The target was mitochondrial ATP synthase regulatory component factor B, from Euteleostomi, possibly just one domain of it.

Target sequence: MYRGFDHLDGLTCVEEIKLNKCIYIEDACLERLSSIENLHESLYMMEVVSCGNVTDRGVIALHKLRNLEYLFLSDLPGIKDKQTTVDRLKTALPRLDIALDLD

Starting nanobody, numbered sequentially along the chain: QVQLVESGGGLVQAGASLRLSCAASGSNSRTFIKTMGWYRQAPGKQRELVAAIRSHRGRTNYADSVKGRFTISRDRAKNMVYLQMNSLKPEDTAVYYCNFEYFYGSLELESWGQGTQVTVSS

Predicted structure:
Amino acid sequence: MYRGFDHLDGLTCVEEIKLNKCIYIEDACLERLSSIENLHESLYMMEVVSCGNVTDRGVIALHKLRNLEYLFLSDLPGIKDKQTTVDRLKTALPRLDIALDLD
Amino acid sequence: QVQLVESGGGLVQAGASLRLSCAASGSNSRTFIKTMGWYRQAPGKQRELVAAIRSHRGRTNYADSVKGRFTISRDRAKNMVYLQMNSLKPEDTAVYYCNFEYFYGSLELESWGQGTQVTVSS
């Protein structure tokens, strides 16, 4: 079983994380990832694509990644209100570029 | 795709300065420019990195041979990247190429300009 992102606590230079077709990833995993202090400084790019157990809650948690500059979101059937999710992220991270499958 | 057009090359004497410009067009809402750079290729030599600037924190990287003489900069509003080349030497003679590395959704892509000739006479 994938143990989430516990292994990233010791990493000091992770700048890009791509999650594609990660069926075991759910909101709690994104919340845990977003709480890793090292990533607050280093992570500037993230992709979440085809992760069926991710919802608005998990995506909104990414606001804690204060240096995030680019977020690609696609094929996320658990997202109920994409516009509200984007608006909340951009409010917390005004310089974040969010690319959606819809646009 | 992102298209790049360089300008500013020419023939100058050793010790002179030139400013190269690179104009980018064709980006849209899916495009995130990751790294902008200048490379050069002299006859019979391999293309080498001259200078790069990252969008993330604006960090720069320079070839040892140009440190202190060349400065890379960008104008985000105009989608331009520049290379200020001071104290030019004959060894700087090359075709200079602009390169952008960028995300387009999930894709990682790069674009190259056509190149601009810089010739430094002794």
């Amino acid at each position: 079983m994938y143990r989430g992102f516990d292994h990233l606590d010791g990493l000091t230079c992770v700048e890009e994380i791509k999650l594609n077709k990660c069926i075991y990833i759910e909101d709690a995993c994104l919340e845990r990832l977003s709480s890793i202090e090292n990533l607050h400084e280093s992570l500037y790019m993230m992709e979440v694509v085809s992760c069926g157990n991710v919802t608005d809650r998990g995506v909104i948690a990414l606001h804690k990644l204060r240096n995030l500059e680019y977020l690609f979101l696609s094929d996320l059937p658990g997202i109920k209100d994409k516009q509200t999710t984007v608006d909340r992220l951009k409010t917390a991270l005004p310089r974040l570029d969010i690319a959606l499958d819809l646009d | 795709q992102v298209q790049l057009v360089e300008s500013g090359g020419g023939l100058v004497q050793a010790g002179a300065s030139l400013r190269l410009s690179c104009a980018a067009s064709g980006s849209n809402s899916r495009t995130f420019i990751k790294t902008m750079g200048w490379y050069r290729q002299a006859p019979g030599k391999q293309r080498e990195l001259v200078a790069a600037i990252r969008s993330h924190r604006g960090r720069t990287n320079y070839a040892d041979s140009v440190k202190g003489r060349f400065t890379i900069s960008r104008d985000r509003a105009k989608n331009m990247v520049y290379l200020q080349m001071n104290s030019l030497k004959p060894e700087d003679t090359a075709v200079y190429y602009c390169n952008f590395e960028y995300f387009y959704g999930s894709l990682e892509l790069e674009s190259w300009g056509q190149g601009t000739q810089v010739t430094v006479s002794s």

All structures and changes in binding described here came from computer predictions of each variant's interface, and none was measured.

In round 1, Phe32Tyr + Arg59Gly gave higher predicted affinity than the starting nanobody. In CDR1, Phe32 had rested against the target's Tyr44, Glu69, Tyr70 and Asp97. Tyrosine gave up Asp97 but added a hydrogen bond to Glu69, a natural partner for its hydroxyl. Arg59 in CDR2 had only grazed the target's Glu15, so glycine sacrificed little. The new bond was a plausible source of the gain, and both swaps were carried forward.

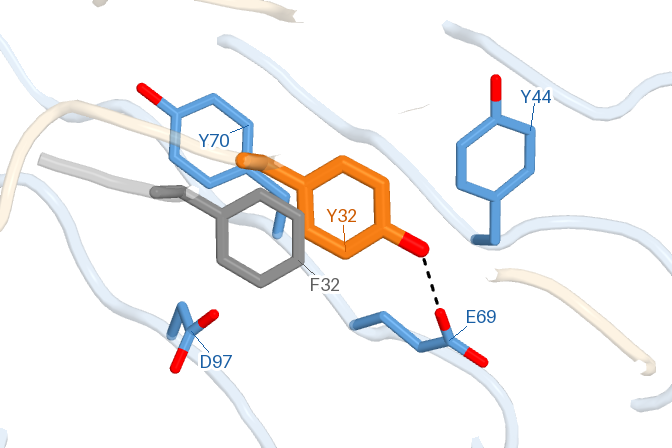
Phe32Tyr beside the target's Tyr44, Glu69, Tyr70 and Asp97, with the old side chain gray, the new one orange and target residues blue. Only one of the repeated predictions is pictured each time, with dashes for its possible hydrogen bonds; the text follows the consensus of the predictions, so the two can differ.

Round 2, Tyr32Met + Glu101Asp + Gly105Tyr, produced a far poorer predicted binder than the best design so far. The nanobody docked differently, with Met32 leaving the target's Tyr44 and Glu69 for a patch including Leu71, Phe72 and Ala99. In CDR3, position 105 lost its backbone hydrogen bond to the target's Tyr70, while position 101 made no lasting contact before or after.

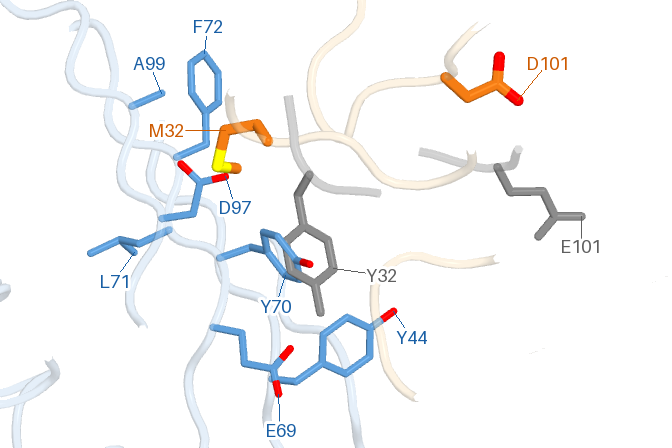
Tyr32Met and Glu101Asp, with the target's Tyr44, Glu69, Tyr70, Phe72 and Asp97.

Thr31Pro + Tyr32Ile + Glu101Asp, in round 3, was predicted to be very harmful. Ile32 reached the target's Tyr70 and Asp97 but no longer Tyr44 or Glu69. The binder's Arg30 lost its backbone bond to Tyr70 and its salt bridge to the target's Asp101. Proline may have distorted CDR1, and isoleucine offered neither ring nor hydroxyl.

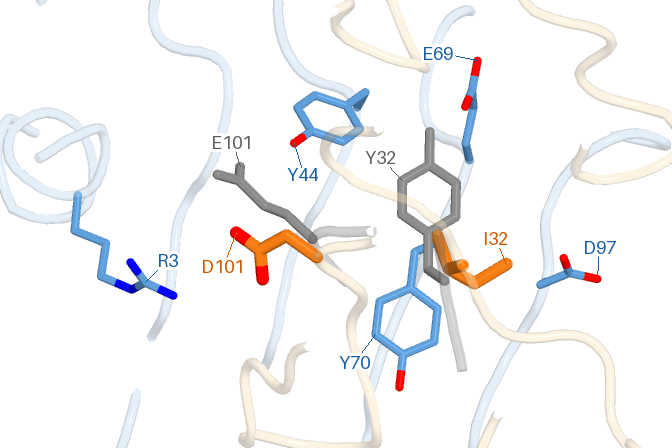
Tyr32Ile and Glu101Asp, with the target's Arg3, Tyr44, Glu69, Tyr70 and Asp97.

With Arg30Lys + Tyr32Arg + Phe103Leu in round 4, predicted affinity was much lower. No reliable binding mode emerged. Phe103 in CDR3 had lain against the target's Glu16, Tyr44, Met45 and Tyr70, sharing both tyrosines with the binder's Tyr32. Removing both rings may have stripped the core of the interface.

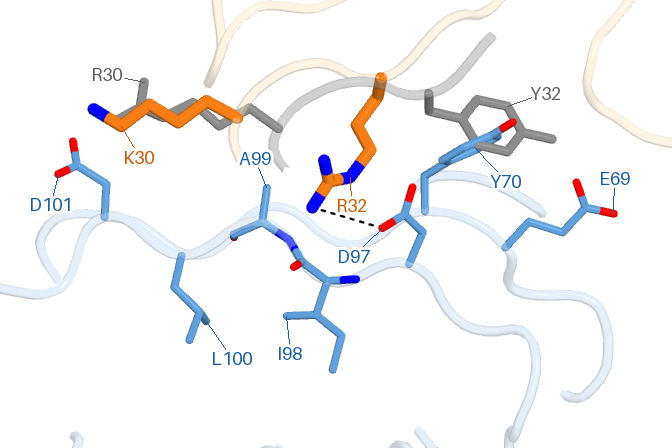
Tyr32Arg and Arg30Lys, with the target's Glu69, Tyr70 and Asp97 through Asp101.

Round 5 tried Asn61Glu + Phe103Tyr, a far poorer predicted binder. The complex could not be modelled with confidence. Asn61 in CDR2 had made no regular contact, which cast suspicion on position 103: a hydroxyl might fit badly near the target's Met45 and Glu16. An indirect effect of the glutamate remained possible.

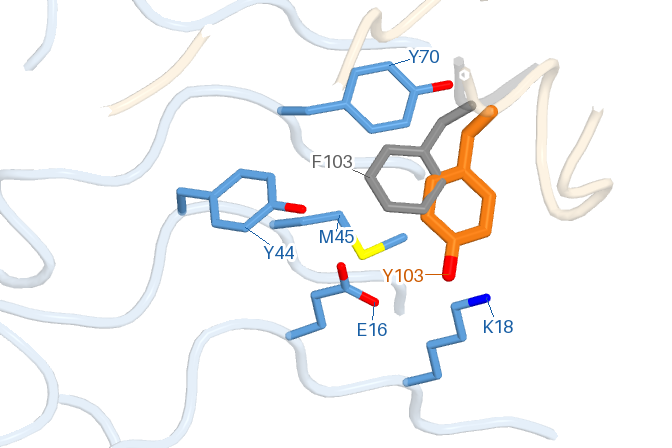
Phe103Tyr, overlaid on the earlier design's pose, with the target's Glu16, Lys18, Tyr44, Met45 and Tyr70.

Arg30Asn + Lys34Pro was predicted to be severely harmful in round 6, leaving the docking uncertain. Arg30 had contacted the target's Tyr70, Ala99 and Asp101, and Lys34, also in CDR1, had formed a salt bridge with Glu16. The pair removed both positive charges, and proline also restricts the backbone.

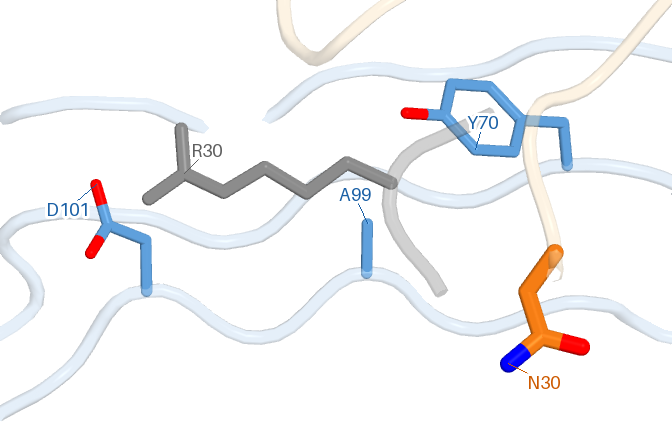
Arg30Asn, overlaid on the earlier design's pose, with the target's Tyr70, Ala99 and Asp101.

In round 7, Ser55Thr + Gly59Gln left predicted affinity about unchanged. Both sites lay at the CDR2 margin of the interface: threonine brushed the target's Glu69 as serine had, and glutamine found no partner. Neither was kept.

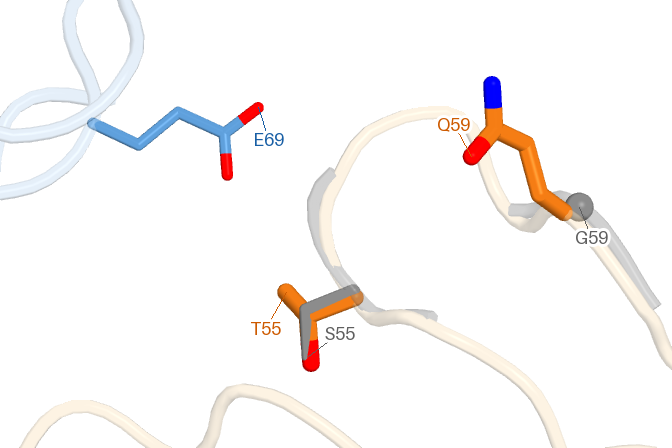
Ser55Thr and Gly59Gln, with the target's Glu69.

Round 8 tested Arg30Asn alone, and it was a better predicted binder. Asparagine gave up the target's Ala99 and Asp101, kept the backbone bond to Tyr70 and settled against Leu102, which the binder's Tyr104 now touched too. This packing apparently outweighed the lost salt bridge, and the result pointed to Lys34Pro as the problem in round 6. Asn30 joined the best design so far.

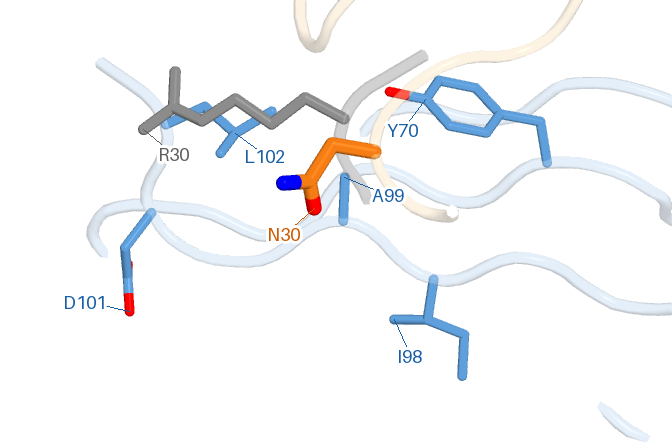
Arg30Asn, with the target's Tyr70, Ile98, Ala99, Asp101 and Leu102.

For Asn30Tyr + Arg57Met + Gly105Tyr in round 9, predicted affinity was far lower. Both backbone bonds to the target's Tyr70 survived, and Tyr105 reached Phe72. However, Tyr30 lay against Ala99 instead of Leu102, and the binder's Tyr104 also lost Leu102. Met57 in CDR2 dropped arginine's salt bridge and hydrogen bond to the target's Glu41. The added bulk may have disrupted the packing around Leu102.

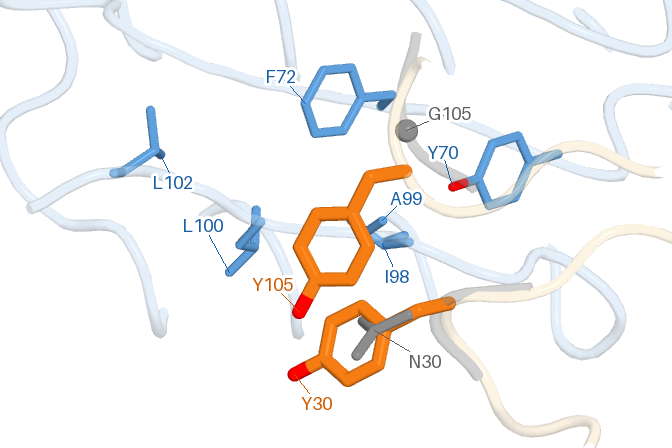
Asn30Tyr and Gly105Tyr, with the target's Tyr70, Phe72, Ala99 and Leu102.

Met36Ser, in round 10, was predicted to be harmless but was not adopted. Neither side chain engaged the target from this CDR1 position. A hydrogen bond from the binder's His56 to the target's Glu69 disappeared at no evident cost.

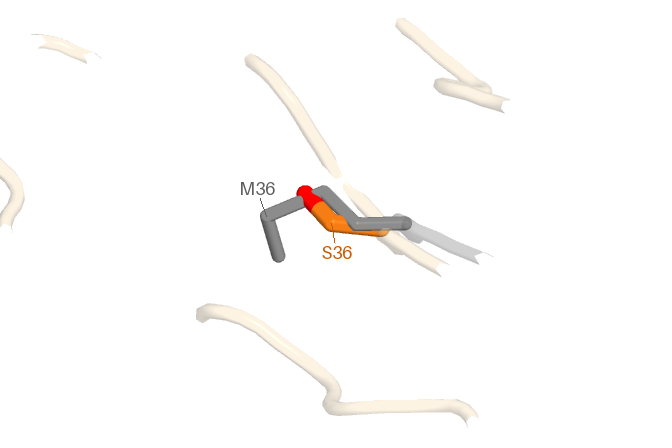
Met36Ser, with no target residue near enough to draw.

In round 11, Tyr104Gly made a much poorer predicted binder. Glycine only skimmed the target's Tyr70, and the ring's contact with Leu102 was gone. The binder's Asn30 also lost Leu102, and Phe103 lost the target's Glu16. The tyrosine probably both covered a hydrophobic side chain and steadied CDR3.

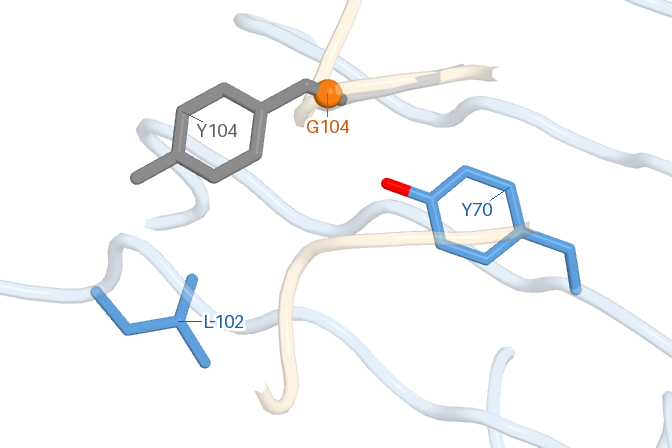
Tyr104Gly, with the target's Tyr70 and Leu102.

Round 12, Met36Ser + Gly59Arg, made no real difference to predicted affinity and was set aside. Neither residue held on to the target, and the binder's His56 again lost its bond to Glu69. Position 59 thus seemed indifferent to glycine, glutamine or arginine.

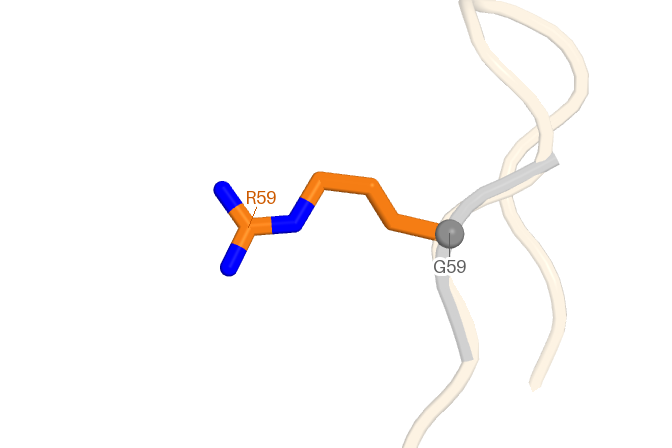
Gly59Arg, with no target residue near enough to draw.

Thr31Tyr + Met36Ser + Arg57Gly was predicted to be helpful in round 13. Tyr31 only brushed the target's Tyr70 and Asp97, like threonine, and Gly57 surrendered the bonds to Glu41. The gains appeared elsewhere: the binder's Ser29 met Asp97 and hydrogen-bonded to the Ile98 backbone, while its framework residue Arg76 bonded to the Glu69 backbone. Met36Ser had been neutral alone, so the other swaps may have let the nanobody seat differently. All three were carried forward.

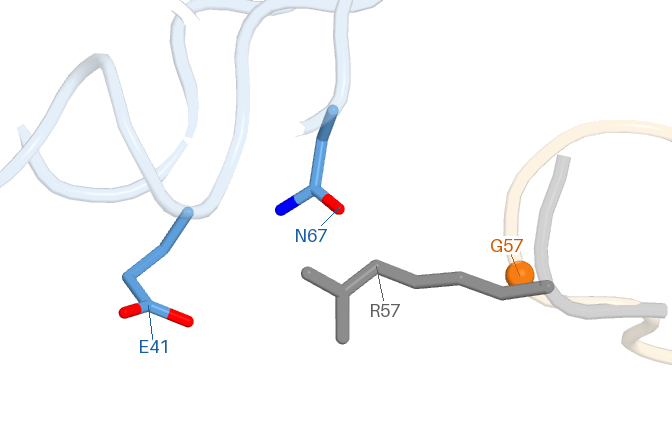
Arg57Gly, with the target's Glu41 and Asn67.

Round 14 brought Tyr31Ala, and predicted affinity was lower. Alanine lost the faint contacts with the target's Tyr70 and Asp97, and the interactions just gained by the binder's Ser29 and Arg76 vanished. Tyr31 therefore seemed to work indirectly, perhaps by shaping CDR1.

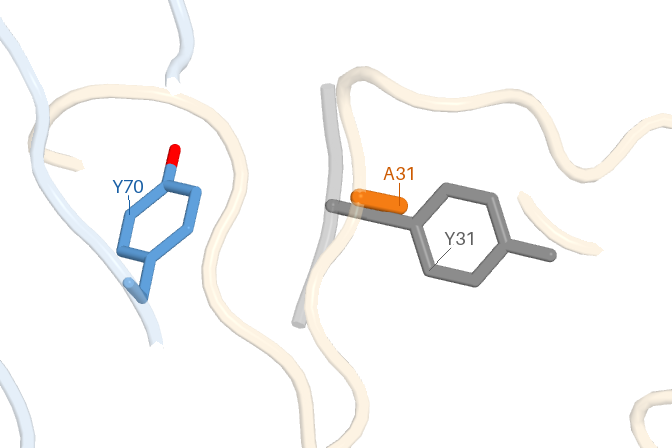
Tyr31Ala, with the target's Tyr70.

The reversion Tyr32Phe, in round 15, was predicted to be harmful. The ring still lay on the target's Tyr44, Glu69 and Tyr70 and regained Asp97, but could not hydrogen-bond to Glu69. The binder's Ser29, Asn30 and Arg76 lost hydrogen bonds as well. This single swap isolated the hydroxyl, which appeared to help align the surrounding interface.

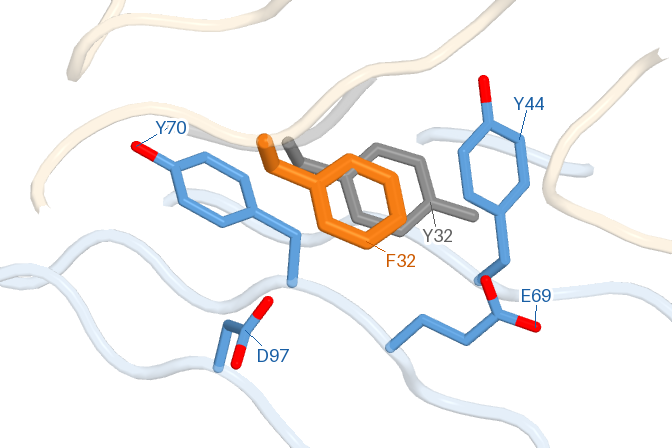
Tyr32Phe, with the target's Tyr44, Glu69, Tyr70 and Asp97.

In round 16, Tyr31Asn + Tyr32Trp gave a poorer predicted binder. Asn31 kept the light contacts of tyrosine, and Trp32 preserved both the packing and a hydrogen bond to the target's Glu69. Yet the binder's Arg76 came away from Glu69, and Phe103 from Tyr44. The larger ring may have crowded them, though Asn31 could equally have been responsible.

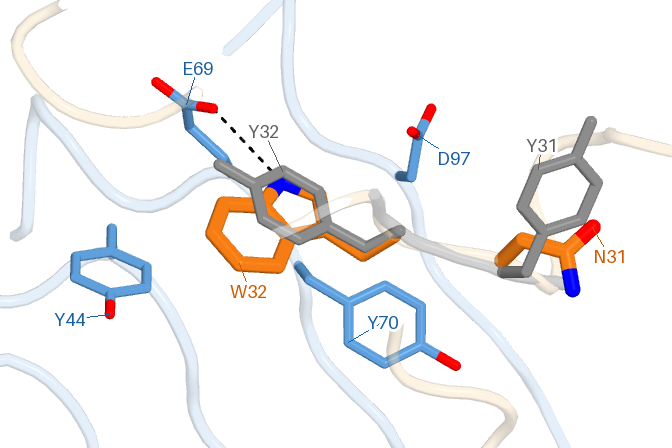
Tyr32Trp and Tyr31Asn, with the target's Tyr44, Glu69, Tyr70 and Asp97.

After Tyr32Ile + Gly105Phe in round 17, predicted affinity was drastically lower, and no dependable complex was found. Both original residues had contacted the target's Tyr70, one through its ring and the other through its backbone. Both kinds of change had featured in earlier large losses, but always alongside other swaps.

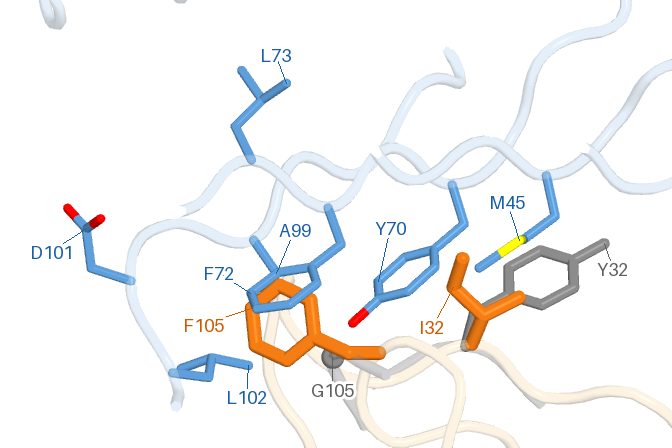
Tyr32Ile and Gly105Phe, overlaid on the earlier design's pose, with the target's Met45, Tyr70, Phe72 and Leu102.

Round 18, Asn30Lys + Tyr31Ile + Glu108Asp, was predicted to be harmful. Lys30 lost the backbone bond to the target's Tyr70 and only grazed Leu102, while Ile31 made no lasting contact. In CDR3, the shorter Asp108 escaped the like charge of the target's Glu16 but forfeited the salt bridge to Lys18. The binder's Ser29 lost its contacts and Lys34 its salt bridge, so the damage could not be traced to one swap.

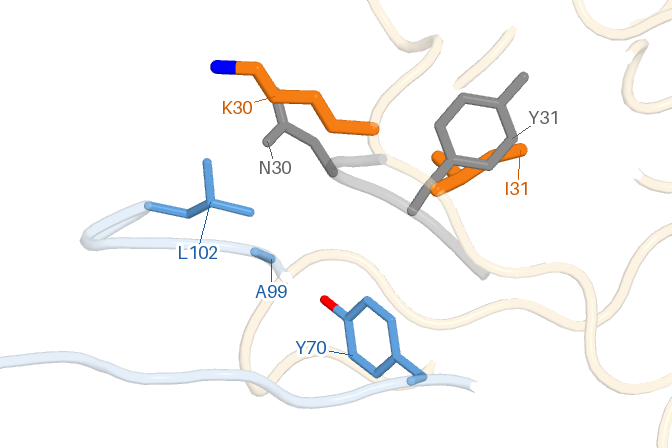
Asn30Lys and Tyr31Ile, with the target's Tyr70, Ala99 and Leu102.

The best design overall came from round 13 and carried Arg30Asn + Thr31Tyr + Phe32Tyr + Met36Ser + Arg57Gly + Arg59Gly. It was a far better predicted binder than the starting nanobody, with a confidently modelled interface.

Final sequence: QVQLVESGGGLVQAGASLRLSCAASGSNSNYYIKTSGWYRQAPGKQRELVAAIRSHGGGTNYADSVKGRFTISRDRAKNMVYLQMNSLKPEDTAVYYCNFEYFYGSLELESWGQGTQVTVSS

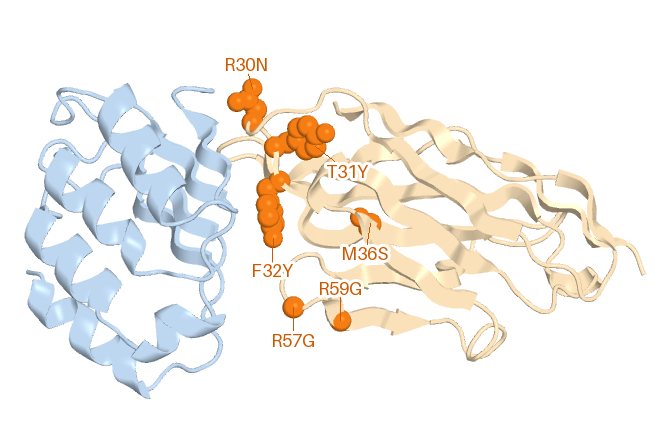
The final complex, with the target pale blue, the binder pale orange and side chains that differ from the start as orange spheres.

The predictions favored a binder that covered the target's Tyr44, Met45 and Tyr70 with aromatic rings: Phe103, and a tyrosine at 32 whose hydroxyl reached Glu69. They also favored Asn30 and Tyr104 against the target's Leu102, backbone bonds from Asn30 and Gly105 to Tyr70, and Tyr31, which seemed to support the contacts of Ser29 and Arg76.

Around this core, the favored design paired the binder's Lys34, Arg54, Arg76 and Glu108 with the target's Glu16, Glu15, Asp97 and Lys18, respectively, although none of these salt bridges was tested alone. Those from binder positions 30 and 57 proved dispensable, and positions 36, 55 and 59 tolerated the swaps tried.

The clearest swaps to avoid, by these predictions, were removing the ring at binder position 31 or 104 and the hydroxyl at 32. Proline in CDR1, non-aromatic residues at 32, replacements for Phe103 and bulky residues at 105 were also disfavored, though only ever in combination with other swaps.